# Interface replacements in a nanobody against an Adhaeribacter STAS/SEC14 domain-containing protein

The target is a STAS/SEC14 domain-containing protein from Adhaeribacter: MLHKTISPHFENECCSIEHHPDAGCVMMTWKGLLPSQAFREIYMQALSLFRMHGYSKLLTDARRMKTIGSADAEWVISYWMPSAIAAGFRFNAIVESDYIFNQDSLNNIIEKTDPLLVTFKYFKDPETALFWLKSC

The starting nanobody, numbered sequentially along its chain, is: QVQLAESGGGLVQPGGSLRLSCSASGGTDDIFNMGWYRQAPGKQRELVASIFLFSSDFTNYADSVKGRFTISRDNVEKRVYLEMNNLKPEDTAVYYCNADTLDGEYWGQGTQVTVSS

The two are predicted to dock like this:
Amino acid sequence: MLHKTISPHFENECCSIEHHPDAGCVMMTWKGLLPSQAFREIYMQALSLFRMHGYSKLLTDARRMKTIGSADAEWVISYWMPSAIAAGFRFNAIVESDYIFNQDSLNNIIEKTDPLLVTFKYFKDPETALFWLKSC
Amino acid sequence: QVQLAESGGGLVQPGGSLRLSCSASGGTDDIFNMGWYRQAPGKQRELVASIFLFSSDFTNYADSVKGRFTISRDNVEKRVYLEMNNLKPEDTAVYYCNADTLDGEYWGQGTQVTVSS
């Protein structure tokens, strides 16, 4: 675990979100099922953190993350991603899901995002993901 | 297009209280966060408090104001309040209302708060 004593910036039933000033990143720790409203709220808070602090980096800990619904994936692709890129988002480290079917949903988002605008990279653990983000 | 109007600033003695208000108008349905930032002369603008508007109220505060300031919202209108208690000279700044939407963020014109003995 990257942080044991830091209170999250925002937390709901599906994810806790915090920021890591030393790395300049937003950190999402997903918990399981993804009710649509709760899922979108986490992304809205990430966007707020990019704007508030000028961060360009996202660590997505998807190890417990279940399937993203198709409407929510489309919302990320069509509405959230353009706004996040405009706010300075450039790098996403993704710690791989334990759930095989979630990888299709995440890959759909990645495939529909211009690789010249956002760099995505998969990792097995959060510590390695964070080291990579610090080098960006 | 969102427009923000602040009120409630002024001059107060140390230990005093003020209540700031900010109202949003225009295309307000997409606002998901509102909050207050402040900028003292020669310093960077810094977050004071923010409140998430879409589900349960979730609030964030700068460490320097925790326990003294409270952000809240009007359930009917896109309006937020900052109750500032036990004010100190270091709270002297221009206070700006801020609103977040997916399309961008919006700022008020600012209201001066001066804490002077």

All structures and binding effects here are computed predictions, not measurements.

## Step 1: Phe52Lys and Gly104Asp

The Phe52Lys and Gly104Asp variant loses much of its predicted affinity, so the starting design remains the reference. In CDR2, the binder's Phe52 lies against target Phe10, Glu41 and Gln45, while Gly104 in CDR3 only grazes target Arg51. The variant has no reliable binding pose. Although both new charges have potential partners nearby, a flexible lysine may be a poor substitute for a broad aromatic face.

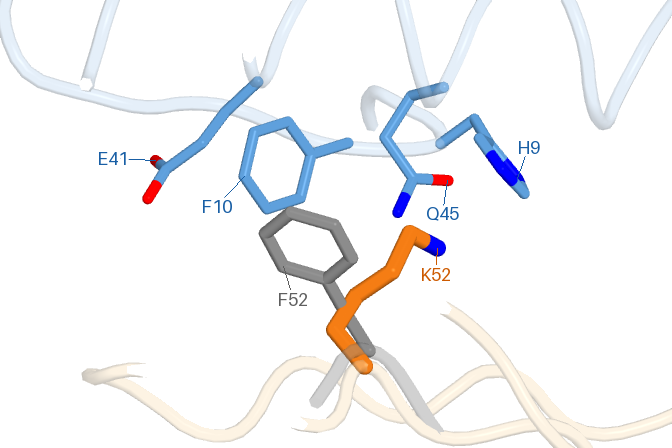
Phe52Lys is overlaid on the reference pose near target His9, Phe10, Glu41 and Gln45, with the old side chain gray, the new one orange and target residues blue. Throughout, dashed lines are the polar contacts of just the one model drawn; the discussion ignores those that don't recur across predictions.

## Step 2: Leu102Ile, Asp103Thr and Gly104Tyr

Within the binder, Leu102Ile, Asp103Thr and Gly104Tyr hardly alter predicted affinity and are not carried forward. Ile102 keeps leucine's backbone hydrogen bonds to target Arg51 and Ser83 and its contact with Trp75, and also reaches target Met44, Leu47 and Tyr79. Binder positions 103 and 104 stay peripheral. The binder's Asp100 loses its hydrogen bond to target Ser48, which may offset the added packing.

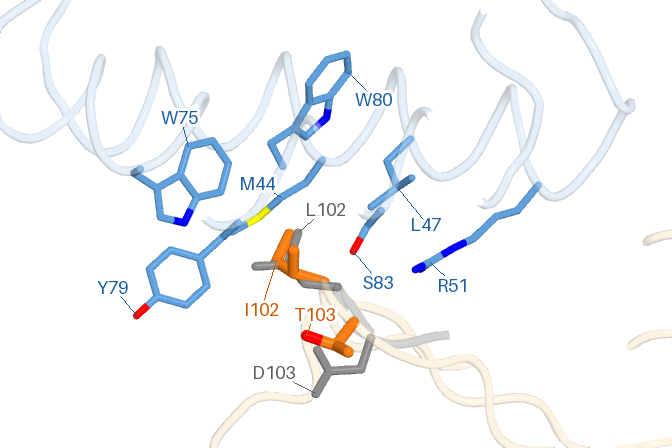
Leu102Ile and Asp103Thr appear with target Met44, Leu47, Arg51, Trp75, Tyr79 and Ser83.

## Step 3: Phe58Ser and Leu102Asp

With Phe58Ser and Leu102Asp, predicted binding deteriorates relative to the reference, which stands. The nanobody docks differently: position 58 trades target His9 and Phe10 for packing and a hydrogen bond with Glu41. Asp102 touches target Tyr79 but lacks leucine's backbone bonds and Trp75 contact. A carboxylate is probably costly to bury in this hydrophobic patch.

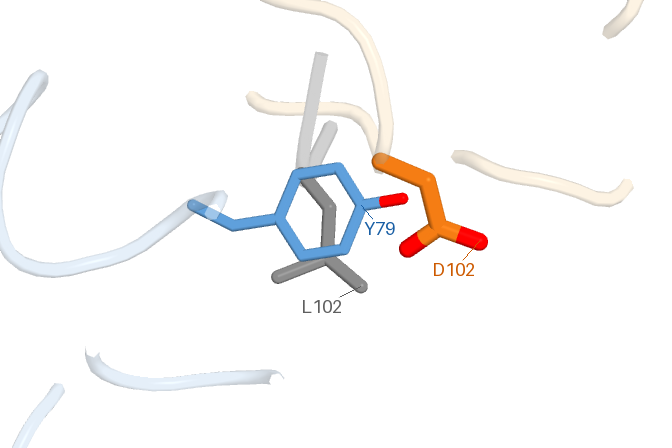
Leu102Asp is shown beside target Tyr79, with the old binder superposed on the new pose.

## Step 4: Phe52Tyr, Ser55Gly and Asp103Thr

Where Phe52Tyr, Ser55Gly and Asp103Thr are made, modelled affinity falls steeply, and none is kept. No dependable pose emerges. Tyrosine adds a hydroxyl to a ring already resting on target Phe10, Glu41 and Gln45, and glycine removes the hydroxyl that bonds to target Glu41. Either seems a likelier cause than the peripheral Thr103, which was tolerated in step 2.

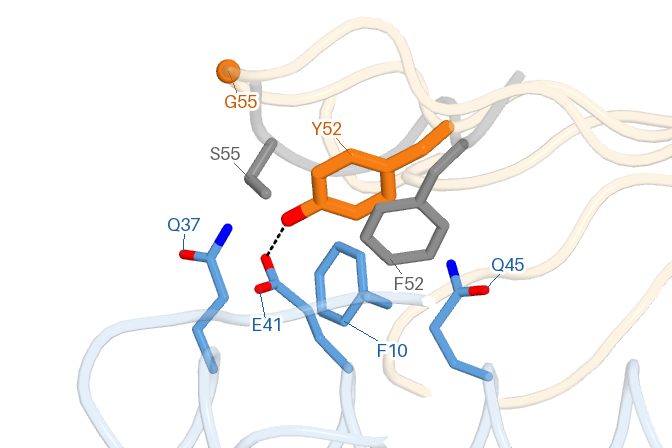
Phe52Tyr and Ser55Gly appear with target Phe10, Gln37, Glu41 and Gln45.

## Step 5: Phe54Leu, Asp100Glu and Asp103Pro

Phe54Leu, Asp100Glu and Asp103Pro, placed in the reference, shift predicted binding sharply for the worse and are dropped. Beforehand, binder Phe54 covers target Met44, and Asp100 makes a hydrogen bond to target Ser48 and a salt bridge to Arg51. The variant cannot be placed with confidence. Proline might distort the CDR3 backbone beside its hydrogen bonds, but the three effects cannot be separated.

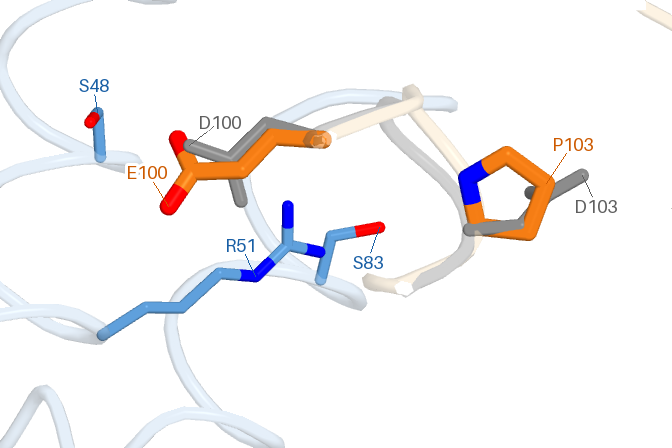
Asp100Glu and Asp103Pro are overlaid on the reference pose near target Ser48, Arg51 and Ser83.

## Step 6: Phe52Tyr and Leu102Ile

Introduced into the binder, Phe52Tyr and Leu102Ile severely compromise predicted affinity, so the reference holds. The pose becomes uncertain. Ile102 fits against target Trp75 in step 2, whereas both Tyr52 variants fare badly. Suspicion therefore falls on the added hydroxyl, which may lack room or a partner around target Phe10, Glu41 and Gln45.

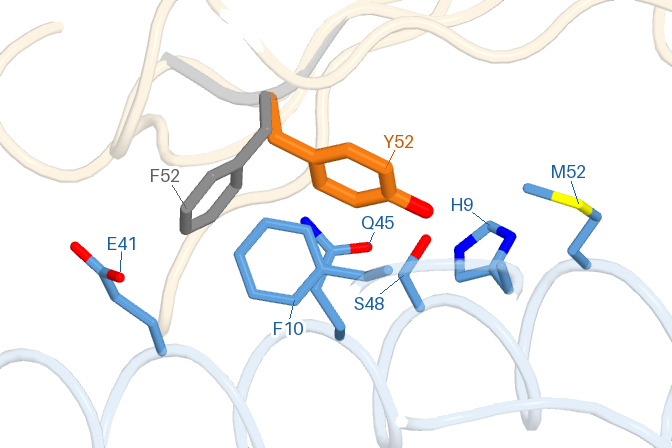
Phe52Tyr is overlaid on the reference pose among target Phe10, Glu41, Gln45 and Ser48.

## Step 7: Ser55Arg and Glu105Asp

The Ser55Arg and Glu105Asp variant suffers a large loss of computed affinity and is set aside. In the reference, Ser55 hydrogen-bonds to target Glu41 and Glu105 leans on target Arg51; the variant has no settled pose. Arginine complements Glu41 in charge but may be too bulky, and the shorter aspartate may fall short of Arg51.

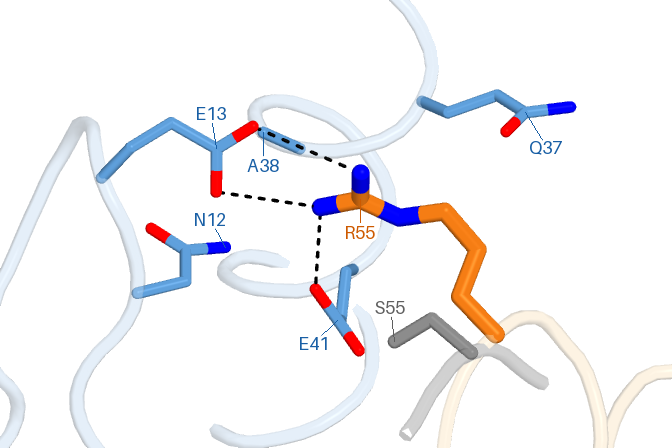
Ser55Arg appears with target Asn12, Glu13, Gln37, Ala38 and Glu41.

## Step 8: Leu102Ile and Asp103Glu

Together, Leu102Ile and Asp103Glu increase the binder's predicted affinity, and this variant becomes the reference. Ile102 retains the backbone bonds to target Arg51 and Ser83 and packs against Tyr79 as well as Trp75. Its branching close to the backbone may suit this aromatic patch. Glu103, like the aspartate, only brushes target Arg51 and Ser83. The contacts point to isoleucine, although neither replacement is tested alone.

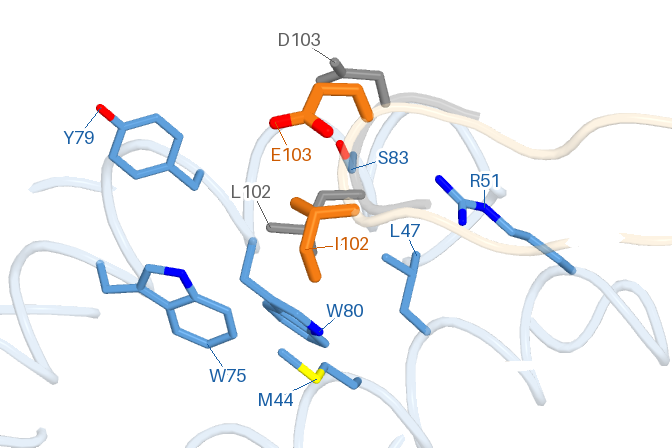
Leu102Ile and Asp103Glu appear with target Arg51, Trp75, Tyr79 and Ser83.

## Step 9: Phe32Met, Ile102Leu and Glu103Asp

With Phe32Met, Ile102Leu and Glu103Asp, modelled binding deteriorates greatly, and the reference is retained. Two replacements simply undo step 8, leaving the starting design with Phe32Met alone. That design has a defined pose and this one does not, which implicates the methionine. The flat ring of Phe32, in CDR1, probably supports target Met44 better than a flexible chain can.

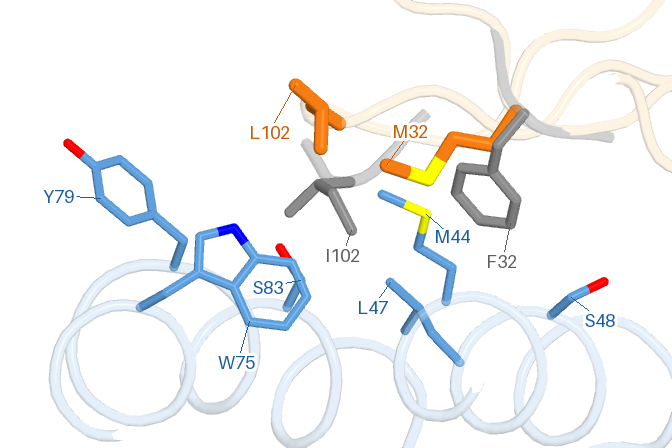
Ile102Leu and Phe32Met are overlaid on the reference pose near target Met44, Leu47, Trp75 and Tyr79.

## Step 10: Phe54Val and Asp100Tyr

Where Phe54Val and Asp100Tyr are made, expected affinity drops far, and both are discarded. There is no trustworthy pose to inspect. Tyrosine cannot reproduce the salt bridge from binder Asp100 to target Arg51 and may crowd target Ser48. Valine may also be too short to reach target Met44 as Phe54 does.

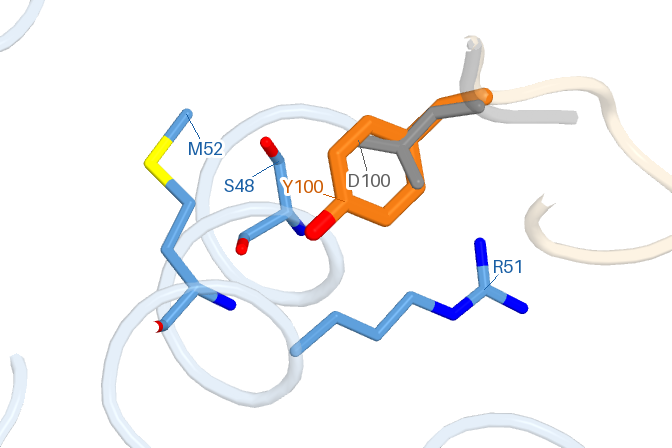
Asp100Tyr is overlaid on the reference pose beside target Ser48, Arg51 and Met52.

## Step 11: Asp100Lys and Ile102Ser

Placed in the reference, Asp100Lys and Ile102Ser weaken predicted binding drastically and are not adopted. Docking is unresolved, but both have plausible costs. Lysine puts a positive charge where aspartate pairs with target Arg51, and serine removes the hydrophobic bulk that meets target Trp75 and Tyr79.

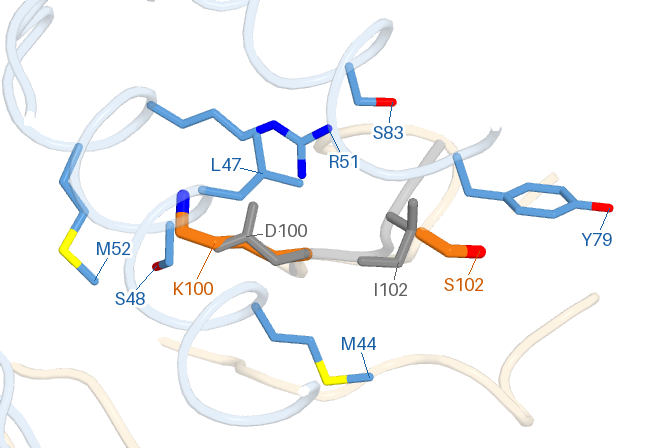
Ile102Ser and Asp100Lys are overlaid on the reference pose near target Ser48, Arg51, Tyr79 and Ser83.

## Step 12: Phe54Leu and Thr101Ile

Introducing Phe54Leu and Thr101Ile improves predicted affinity, and both join the reference. Leu54 keeps the contact with target Met44 and adds Glu41, while Ile101 preserves threonine's backbone bond to target Arg51. Elsewhere, binder Ile102 gains target Met44, and binder Asn33 loses hydrogen bonds to target Gln45 and Ser48. Better packing may outweigh those losses, though the credit belongs to the pair. Leu54 now looks an unlikely sole cause of the decline in step 5.

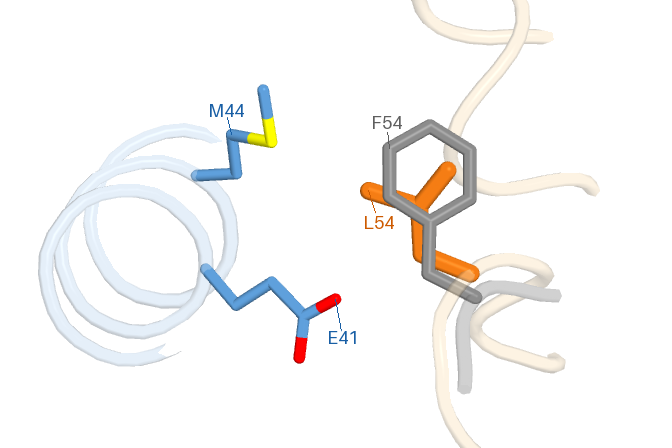
Phe54Leu appears with target Glu41 and Met44.

## Step 13: Asp57Ser, Phe58Ser and Asp100Glu

The Asp57Ser, Phe58Ser and Asp100Glu variant loses a great deal of modelled affinity and is not kept. No clear pose forms. Binder Asp57 has no steady target contact to lose, but Ser58 gives up the ring lying on target His9 and Phe10, and Glu100 lengthens the side chain that engages target Ser48 and Arg51. Disturbing both loops together may be too costly in this reference.

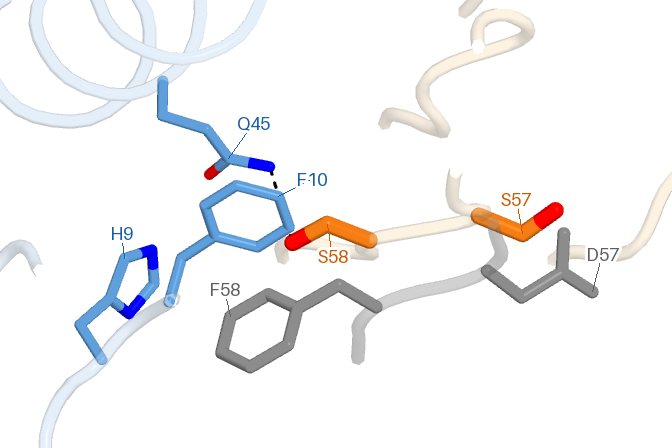
Phe58Ser and Asp57Ser appear with target His9, Phe10 and Gln45.

## Step 14: Phe58Ser and Asp100Glu

Within the binder, Phe58Ser and Asp100Glu decrease predicted affinity greatly, leaving the reference unchanged. The pose is again uncertain, so Asp57Ser is not needed for the previous loss. Whether the missing ring at target His9 and Phe10 or the longer acid at target Arg51 matters more remains open.

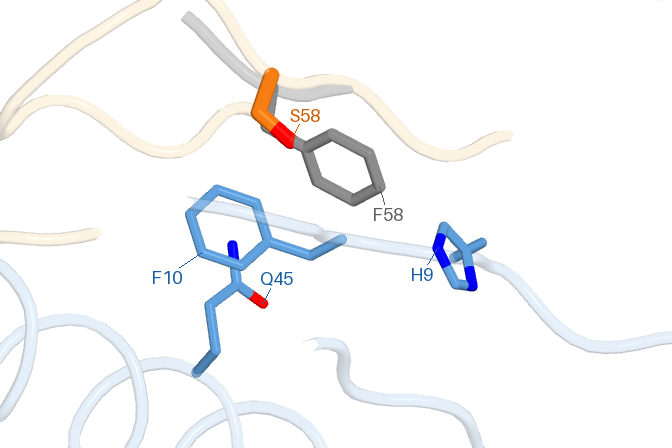
Phe58Ser is overlaid on the reference pose beside target His9, Phe10 and Gln45.

## Step 15: Ser55Lys and Gly104Asn

For Ser55Lys and Gly104Asn, computed binding deteriorates severely, and neither is retained. In the current reference, Ser55 bonds to target Glu41 through both backbone and side chain, and Gly104 makes a backbone bond to target Arg51. The variant finds no convincing pose. As in step 7, a long cation may not fit at binder position 55, and asparagine may restrict a backbone shape that glycine allows.

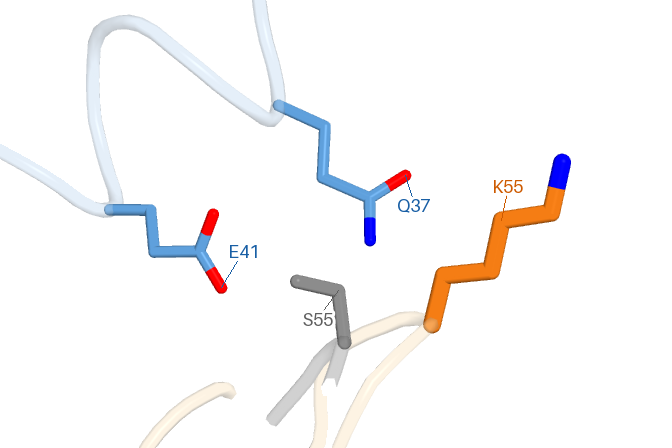
Ser55Lys appears with target Gln37 and Glu41.

## Step 16: Phe32Asn, Phe52Leu and Glu105Arg

Where Phe32Asn, Phe52Leu and Glu105Arg are made, predicted affinity plunges, and the reference stays. The binder, now without a reliable pose, has lost one ring from target Met44 and another from target Phe10, Glu41 and Gln45. Its Arg105 may also repel target Arg51, against which the glutamate rests. Any of these could contribute.

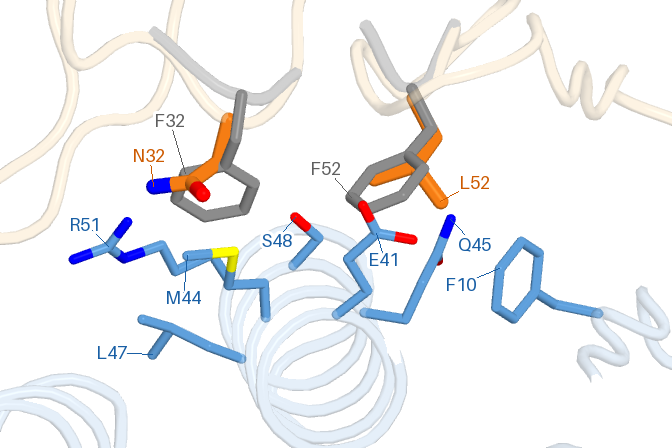
Phe52Leu and Phe32Asn are overlaid on the reference pose near target Phe10, Glu41, Met44 and Gln45.

## Step 17: Phe58Ser, Asp100Glu and Glu105Gln

Phe58Ser, Asp100Glu and Glu105Gln, placed in the reference, shift predicted binding favorably and are all kept. Ser58 leaves target His9, still touches Phe10 and gains a hydrogen bond to Gln45. Glu100 maintains the bonds to target Ser48 and Arg51 and adds packing against Ser48. Binder Phe52 moves from target Phe10 and Glu41 to Met44 and Ser48, binder Asn33 regains its bond to Ser48, and binder Gly104 loses its bond to Arg51.

Only Glu105Gln separates this variant from step 14, so it accounts for the reversal in this background. Gln105 lies against target Arg51 just as glutamate does, so its contacts do not explain why. Perhaps removing a nearby negative charge lets the longer Glu100 settle.

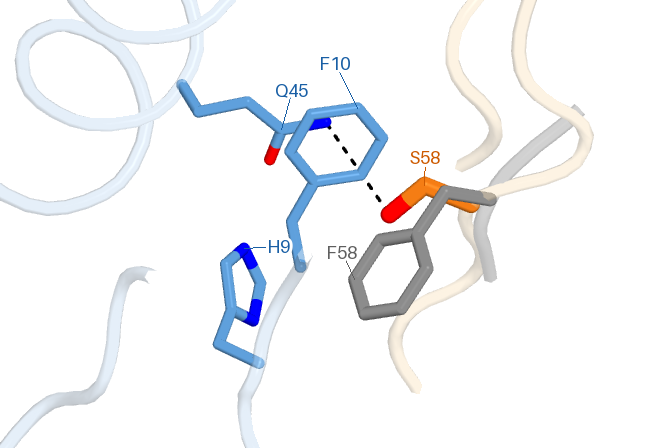
Phe58Ser appears with target His9, Phe10 and Gln45.

## The resulting design

The best design overall comes from step 17 and is predicted to bind far better than the start, with a confidently modelled interface. It carries Phe54Leu, Phe58Ser, Asp100Glu, Thr101Ile, Leu102Ile, Asp103Glu and Glu105Gln.

Its sequence is: QVQLAESGGGLVQPGGSLRLSCSASGGTDDIFNMGWYRQAPGKQRELVASIFLLSSDSTNYADSVKGRFTISRDNVEKRVYLEMNNLKPEDTAVYYCNAEIIEGQYWGQGTQVTVSS

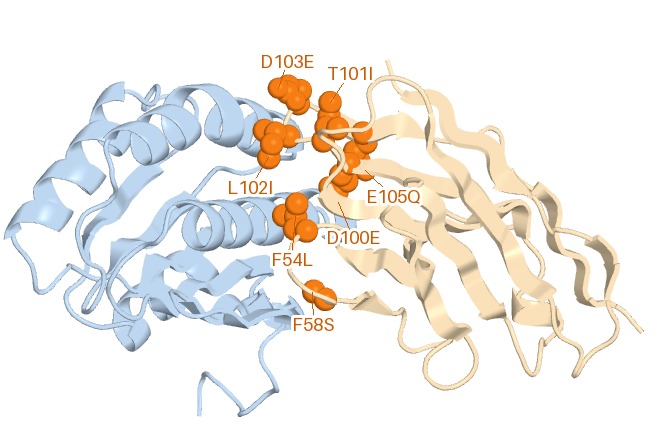
The whole final complex shows the target in pale blue and the binder in pale orange, with side chains that differ from the start as orange spheres.

## What this target wants from a binder

In CDR3, the predictions favor an acid at position 100 to engage target Ser48 and Arg51, with glutamate succeeding only alongside Gln105. They favor backbone bonds from binder positions 101 and 102 to target Arg51, and isoleucine at 102 against target Met44, Leu47, Trp75 and Tyr79.

In the other loops, they favor phenylalanine at 32 and 52 and leucine at 54, covering the target helix from Glu41 to Ser48, with small polar residues at 33 and 55 bonding to target Ser48 and Glu41, respectively. Binder position 58 meets target Phe10 as phenylalanine or, in the final combination only, as serine. Framework Leu47 and Asn60 add packing against target Met52.

The predictions disfavor variants that replace Phe32 or Phe52, put long cations at 55, remove the acid at 100 or make 102 polar. Most of these warnings rest on combined replacements, and one neighboring change can reverse a predicted outcome.